# Minibinder mutations against peptide methionine sulfoxide reductase

The target is peptide methionine sulfoxide reductase from Gammaproteobacteria.

Target sequence: MTGTPIQTRPARDMARPLPEGSFTVFLRGRPITATLTPRARRAAEALGAAMVVEMELFFSCLLRKRLRFHQADTAPESVLEPVELYPGLSLLFRPIVAEVCNIDTLEGEPPVRTMPAKRADAFIPKWVSIDHRSGDWVGEFGY

Starting binder: DKYERQRKLAAEFMRIVFKVAQGEDVRDEIDELLDEAKEAKRESKDDPEILEFYELAIEILENLLN

Folding the sequences together gives this model.
Amino acid sequence: MTGTPIQTRPARDMARPLPEGSFTVFLRGRPITATLTPRARRAAEALGAAMVVEMELFFSCLLRKRLRFHQADTAPESVLEPVELYPGLSLLFRPIVAEVCNIDTLEGEPPVRTMPAKRADAFIPKWVSIDHRSGDWVGEFGY
Amino acid sequence: DKYERQRKLAAEFMRIVFKVAQGEDVRDEIDELLDEAKEAKRESKDDPEILEFYELAIEILENLLN
Repeated sequence: MTGTPIQTRPARDMARPLPEGSFTVFLRGRPITATLTPRARRAAEALGAAMVVEMELFFSCLLRKRLRFHQADTAPESVLEPVELYPGLSLLFRPIVAEVCNIDTLEGEPPVRTMPAKRADAFIPKWVSIDHRSGDWVGEFGY
Repeated sequence: DKYERQRKLAAEFMRIVFKVAQGEDVRDEIDELLDEAKEAKRESKDDPEILEFYELAIEILENLLN
């Protein structure tokens, strides 16, 4: 009777609505307003394997933010533990610092290191927006 | 060299970022750099990459003051 856990997730109640697509998650106690479009929610429900959404803040002479999407088993290490956005979809913040400041080396990936976790909290974004279009995950984050 | 001002401001920005990461109170330094970044943004309208740097720096600095 109890040999195989049966997923009792809301999937059997697939009509249960999320009111507006915006909701709050907490990363190290800091609130983040997350928005998943209807397309993004459908894509998340169809995932065959867990995925991680990386909010990458790159501190250099060019200062960049980039939302990246990884299969969970290939996601980069982060000093901040991920938080769940949706079943099978987690969010992490990765503040990274270029070891050298050289605008002329914009091609490729310069050497980087992750900011120490103790005070990375100050740079945690306030919102993230995720969509899925034409087979691709897309999105942005900000303050 | 069109990047000279950006590199100087980026160095100041990074000093503030590291101090904040270490828990230091740098509100006056943030206010001063924010003013400088806004001025530099106004003078950089012709270069999208430089403008993008200042826009994000301002966004982060303003967030740190909140």

All structures here are computer models, and the binding effects are predicted by evaluating those modelled interfaces, not measured.

## The middle of helix 1

The first variant, Phe13Leu, is predicted to bind more weakly than the starting binder. Phe13, in binder helix 1, lies against target Phe59 and Leu63, while the smaller leucine reaches only Leu63. Binder Phe53 and Leu64 also lose contacts, so the cost may extend beyond the missing ring. Phe13 stays.

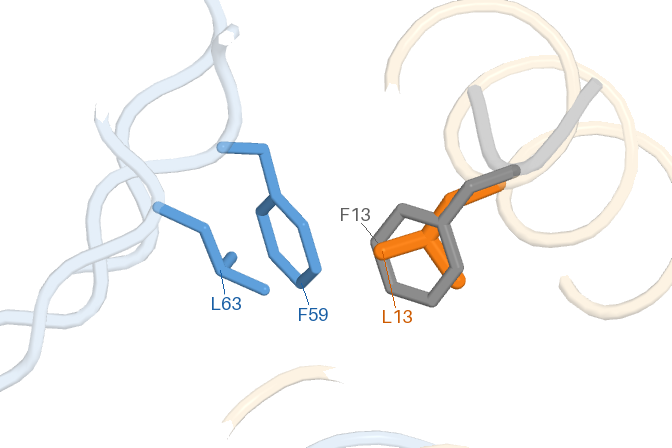
Phe13Leu beside target Phe59 and Leu63, with the old side chain in gray, the new one in orange and target residues in blue. Here and below, any dashes link polar atoms that lie close in one sampled model; the text counts only contacts that most of the models share.

With Phe13Asn and Phe18Val together, the modelled interaction gets much weaker. Asn13 only grazes target Leu63, and Val18 gives up the contact Phe18 makes with target Val97. A polar amide and a short side chain probably cover this greasy surface poorly, though their effects can't be separated. Neither is kept.

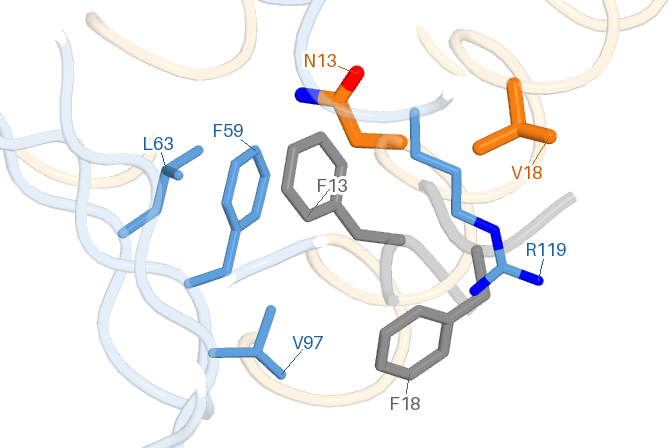
Phe13Asn and Phe18Val with target Phe59, Leu63, Val97 and Arg119.

Val17Tyr plus Lys45Thr is predicted to bind more tightly. Val17 touches target Phe59 and Phe123. Tyrosine keeps both, extends to Pro95, Met115, Pro116 and Ala120, and hydrogen-bonds to the Pro116 backbone. Neighbouring binder Phe18 now meets Met115 and Pro116 too. Position 45, in a binder loop, has no lasting target contact either way, so tyrosine is the likelier cause, although it isn't tested alone. Both mutations carry forward in the best design so far.

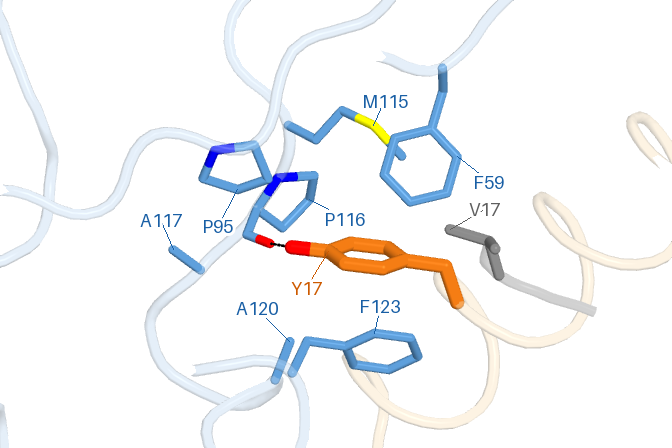
Val17Tyr among target Phe59, Pro95, Met115, Pro116, Ala120 and Phe123.

## Helix 3 along target Lys65 and Tyr143

The predicted effect of Glu59Leu is strongly negative. Binder Glu59, in helix 3, rests against target Tyr143 and hydrogen-bonds to its backbone. Leucine's side chain cannot make that bond and hardly reaches the tyrosine, which suggests this spot needs a polar partner. Glu59 stays.

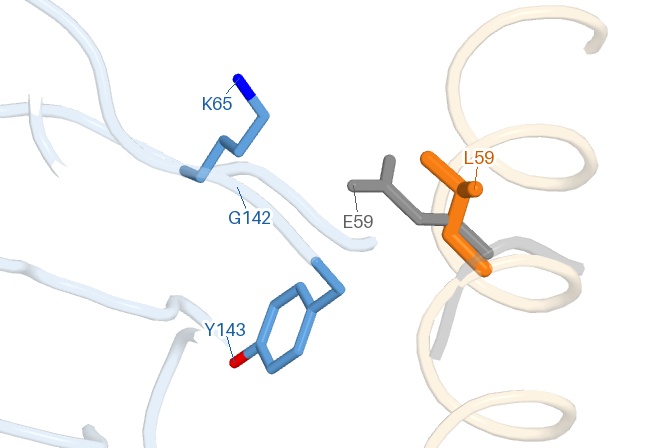
Glu59Leu near target Lys65, Gly142 and Tyr143.

Ile60His makes the design far less likely to bind, by the model. Binder Ile60 nestles among target Leu57, Phe123 and Tyr143. With histidine, the model can't place the binder reliably, so there are no new contacts to interpret. A polar ring plausibly fits badly in this hydrophobic space, and isoleucine is retained.

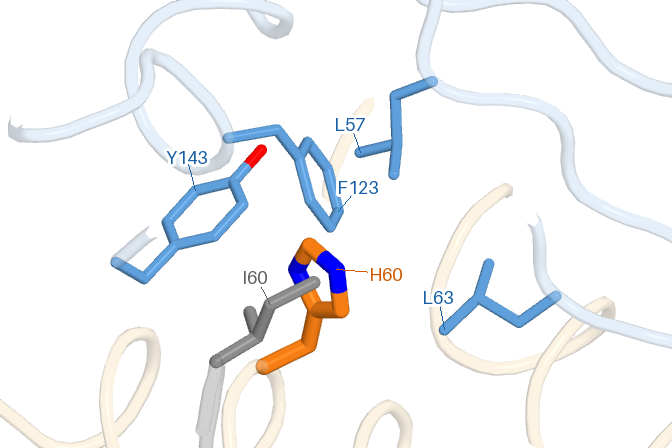
Ile60His with target Leu57, Leu63, Phe123 and Tyr143.

Combining Leu56Met with Ala57Asp is predicted to be harmless, with no clear benefit. Methionine, also nonpolar, lies along target Leu63, Arg64 and Lys65 as leucine does. Binder position 57 only brushes target Leu63 before and after, which may be why it tolerates a charge. The best design so far is unchanged.

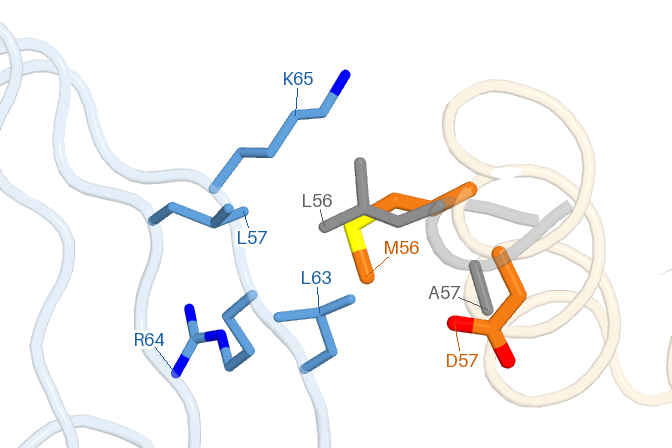
Leu56Met and Ala57Asp beside target Leu57, Leu63, Arg64 and Lys65.

Leu56Met paired with Glu59Ile is predicted to bind much more weakly. Met56 loses target Arg64, and Ile59 touches target Tyr143 without the backbone hydrogen bond. Since Met56 is tolerated in the previous pair and Glu59Leu is costly alone, losing the glutamate is the likelier problem. Both mutations are dropped.

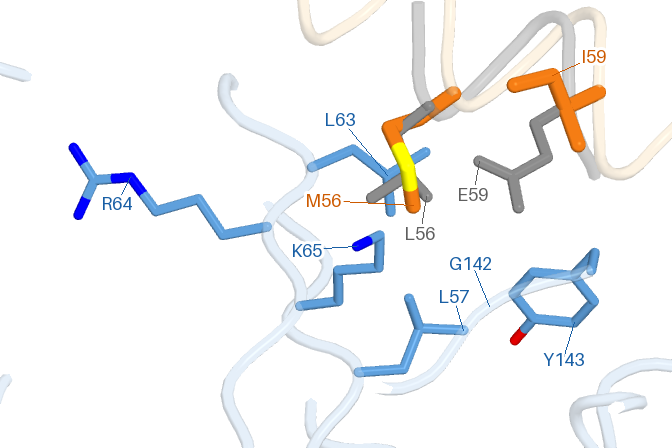
Leu56Met and Glu59Ile with target Leu63, Arg64, Lys65 and Tyr143.

## Both helices around target Leu63 and Phe123

For Phe13Tyr with Leu56Ile, the modelled interaction is much weaker. Ile56 keeps leucine's partners, while Tyr13 holds target Phe59 and Leu63 but loses Phe123. Binder Tyr17 also loses target Pro95 and Pro116, hydrogen bond included. Either the added hydroxyl or isoleucine's different branching could be disturbing the fit, and neither is kept.

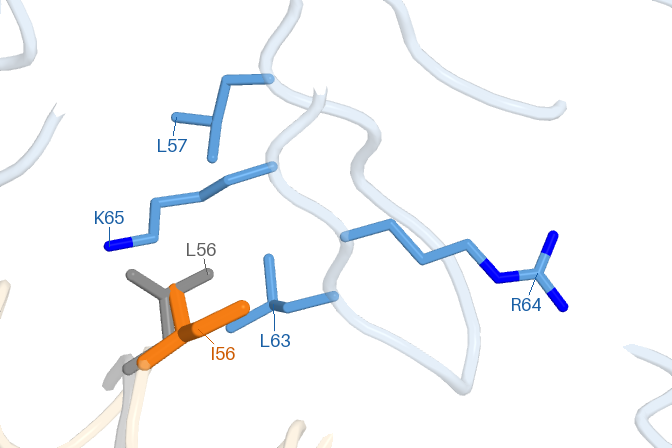
Leu56Ile next to target Leu57, Leu63, Arg64 and Lys65.

Tyr17Asp is predicted to be very harmful. Aspartate gains a salt bridge to target Arg119 and still touches Phe123, but abandons the rest of tyrosine's pocket and the bond to Pro116. Binder Phe18 loses its contacts there as well. An ion pair apparently can't repay so much lost nonpolar packing, so Tyr17 stays.

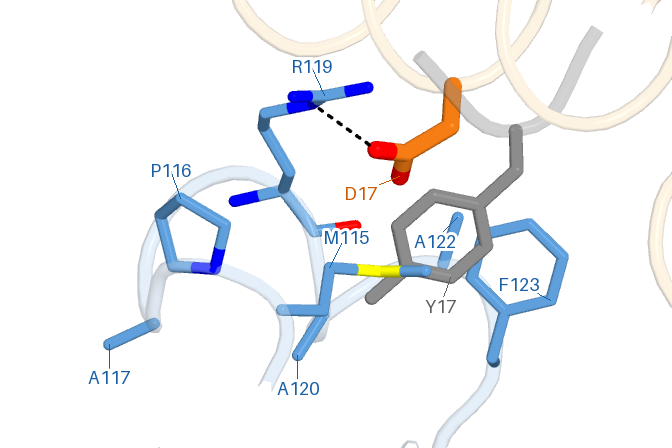
Tyr17Asp with target Met115, Pro116, Arg119, Ala120 and Phe123.

The variant carrying Tyr17Val and Phe53Tyr is less likely to bind, by the model. Valine reaches only target Phe59 and Phe123, whereas Tyr53 in helix 3 keeps phenylalanine's contacts with target Leu62 and Leu63. That points toward the underfilled pocket at binder position 17, without clearing the new hydroxyl at 53. The pair is discarded.

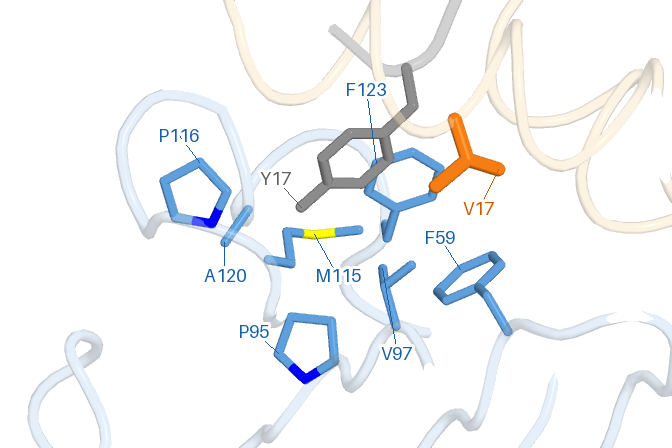
Tyr17Val beside target Phe59, Pro95, Met115, Pro116 and Phe123.

Arg7Ala and Ala21Met, both in helix 1, together have a negative predicted effect. Ala7 loses arginine's contact with target Cys61. Where Ala21 only skims the surface, Met21 presses against target Ala120 and Phe123 and makes a backbone-to-backbone hydrogen bond with Arg119. However, the binder shifts, and its Tyr3, Phe13 and Tyr17 lose target Ile103, Phe123 and Pro95, respectively. The local gain may come at the expense of the overall fit, and neither mutation carries forward.

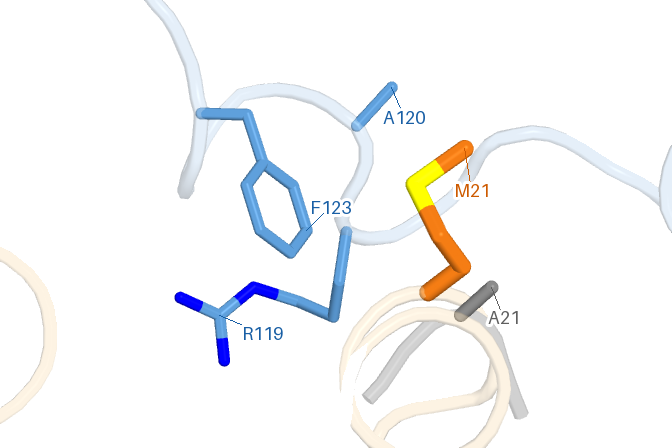
Ala21Met with target Arg119, Ala120 and Phe123, with the old binder laid onto the new pose.

Val20Leu is predicted to weaken binding. Both side chains contact target Phe123, so the extra bulk finds no new partner. A backbone hydrogen bond from binder Gln22 to target Arg119 disappears, perhaps because leucine nudges this end of helix 1, but the contacts explain little more. Valine remains.

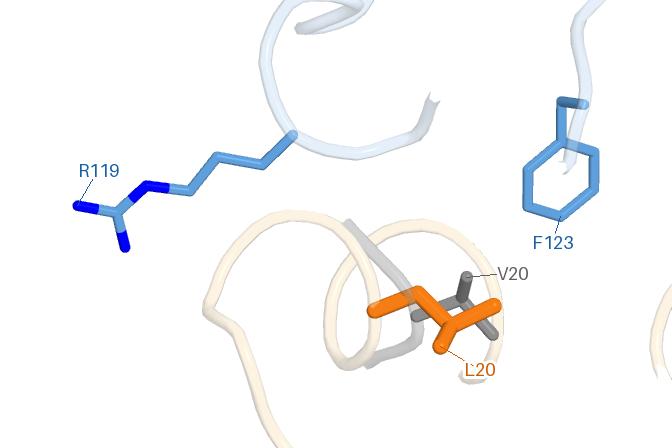
Val20Leu near target Arg119 and Phe123.

Phe13Ile leaves predicted binding about the same. Isoleucine keeps target Leu63 but loses Phe59 and Phe123, while binder Ala21 takes over from Gln22 in bonding to target Arg119. The contacts don't explain why this is tolerated when Phe13Leu is not, although Tyr17 is now present and may compensate. With nothing gained, Phe13 stays.

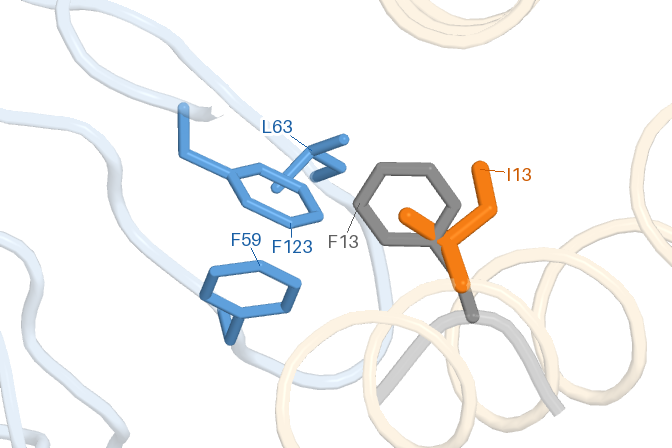
Phe13Ile with target Phe59, Leu63 and Phe123.

## The end of helix 3

With Asn63His, the modelled interaction gets stronger. Binder Asn63 hydrogen-bonds to target Lys126 and touches both it and Tyr143. Histidine stays against both but bonds to the backbone of target Ala122 instead. Binder Glu59 also regains a salt bridge to target Lys65 that the starting design has. A ring that can both pack and hydrogen-bond seems to suit this partly polar edge. His63 joins the best design so far.

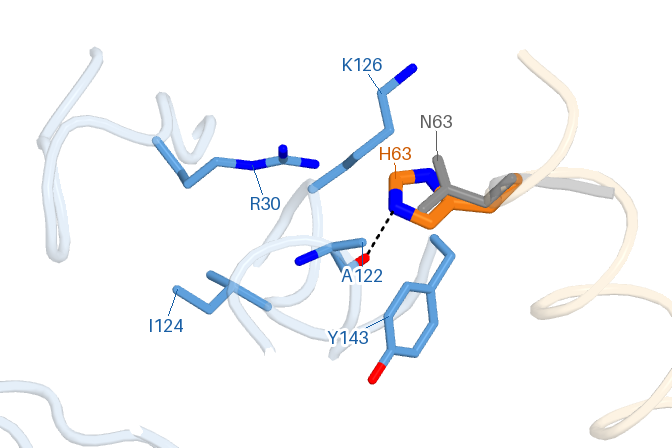
Asn63His among target Arg30, Ala122, Ile124, Lys126 and Tyr143.

## Helix 1 from target Cys61 to Pro116

Ala10Ile makes no clear difference to predicted binding. Isoleucine adds target Leu63 to alanine's contacts with Cys61 and Leu62. Meanwhile, binder Arg7 loses Cys61, and binder Met14 trades target Val97 for Met115. The gains and losses may simply cancel, and Ala10 is retained.

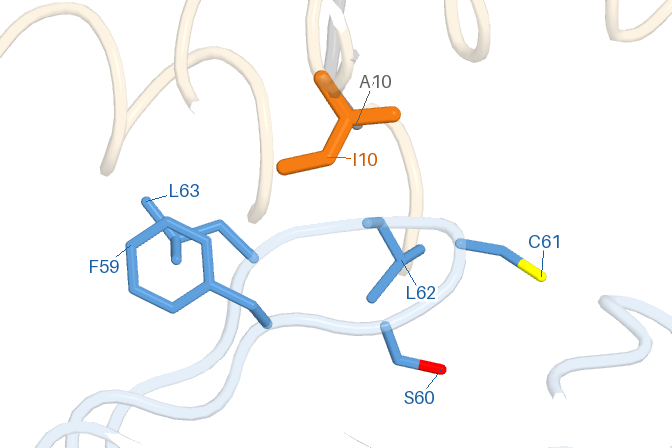
Ala10Ile beside target Phe59, Cys61, Leu62 and Leu63.

Ala11Pro with Tyr17Val is predicted to bind more weakly. Position 11 has no stable target contact as either residue, but proline lacks the backbone NH that a helix normally uses. Val17 again reaches only target Phe59 and Phe123. Helix distortion and the underfilled pocket could both contribute, and neither mutation is kept.

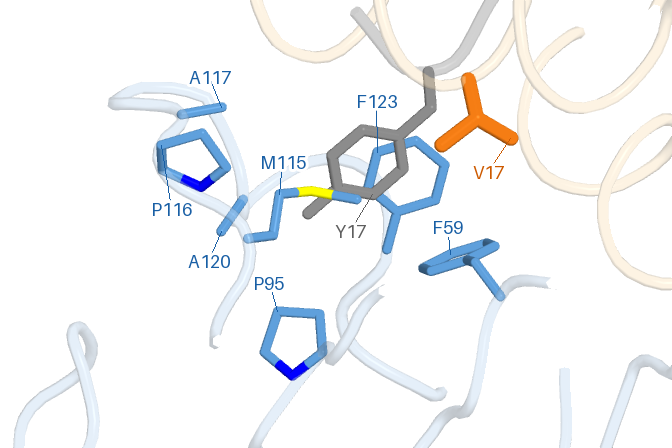
Tyr17Val with target Phe59, Pro95, Met115, Pro116, Ala120 and Phe123.

## What this target wants from a binder

The best design overall carries Val17Tyr, Lys45Thr and Asn63His. It is predicted to bind much more tightly than the start, and the model is confident in its interface.

Final binder: DKYERQRKLAAEFMRIYFKVAQGEDVRDEIDELLDEAKEAKRESTDDPEILEFYELAIEILEHLLN

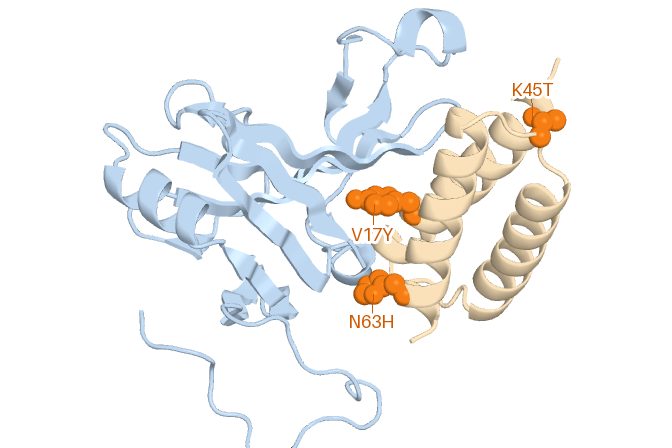
The whole final complex, with the target in pale blue, the binder in pale orange and the side chains that differ from the start as orange spheres.

On helix 1, the predictions favor tyrosine at binder position 17, filling the pocket between target Phe59, Pro116 and Phe123 and bonding to the Pro116 backbone. Nonpolar neighbours surround it: phenylalanine or isoleucine at 13, Met14, Phe18 and a compact valine at 20. On helix 3, they favor leucine or perhaps methionine at 56 and isoleucine at 60, backed by polar contacts from Glu59 to target Tyr143 and Lys65, and from His63 to target Ala122.

The predictions argue against aspartate at binder position 17, histidine at 60, leucine at 20 and nonpolar replacements for Glu59. Leucine at 13 is unfavorable in the starting design, while asparagine or tyrosine there is suspect only from paired mutations. Across these variants, a new contact is a poor guide to predicted binding unless the surrounding fit holds too.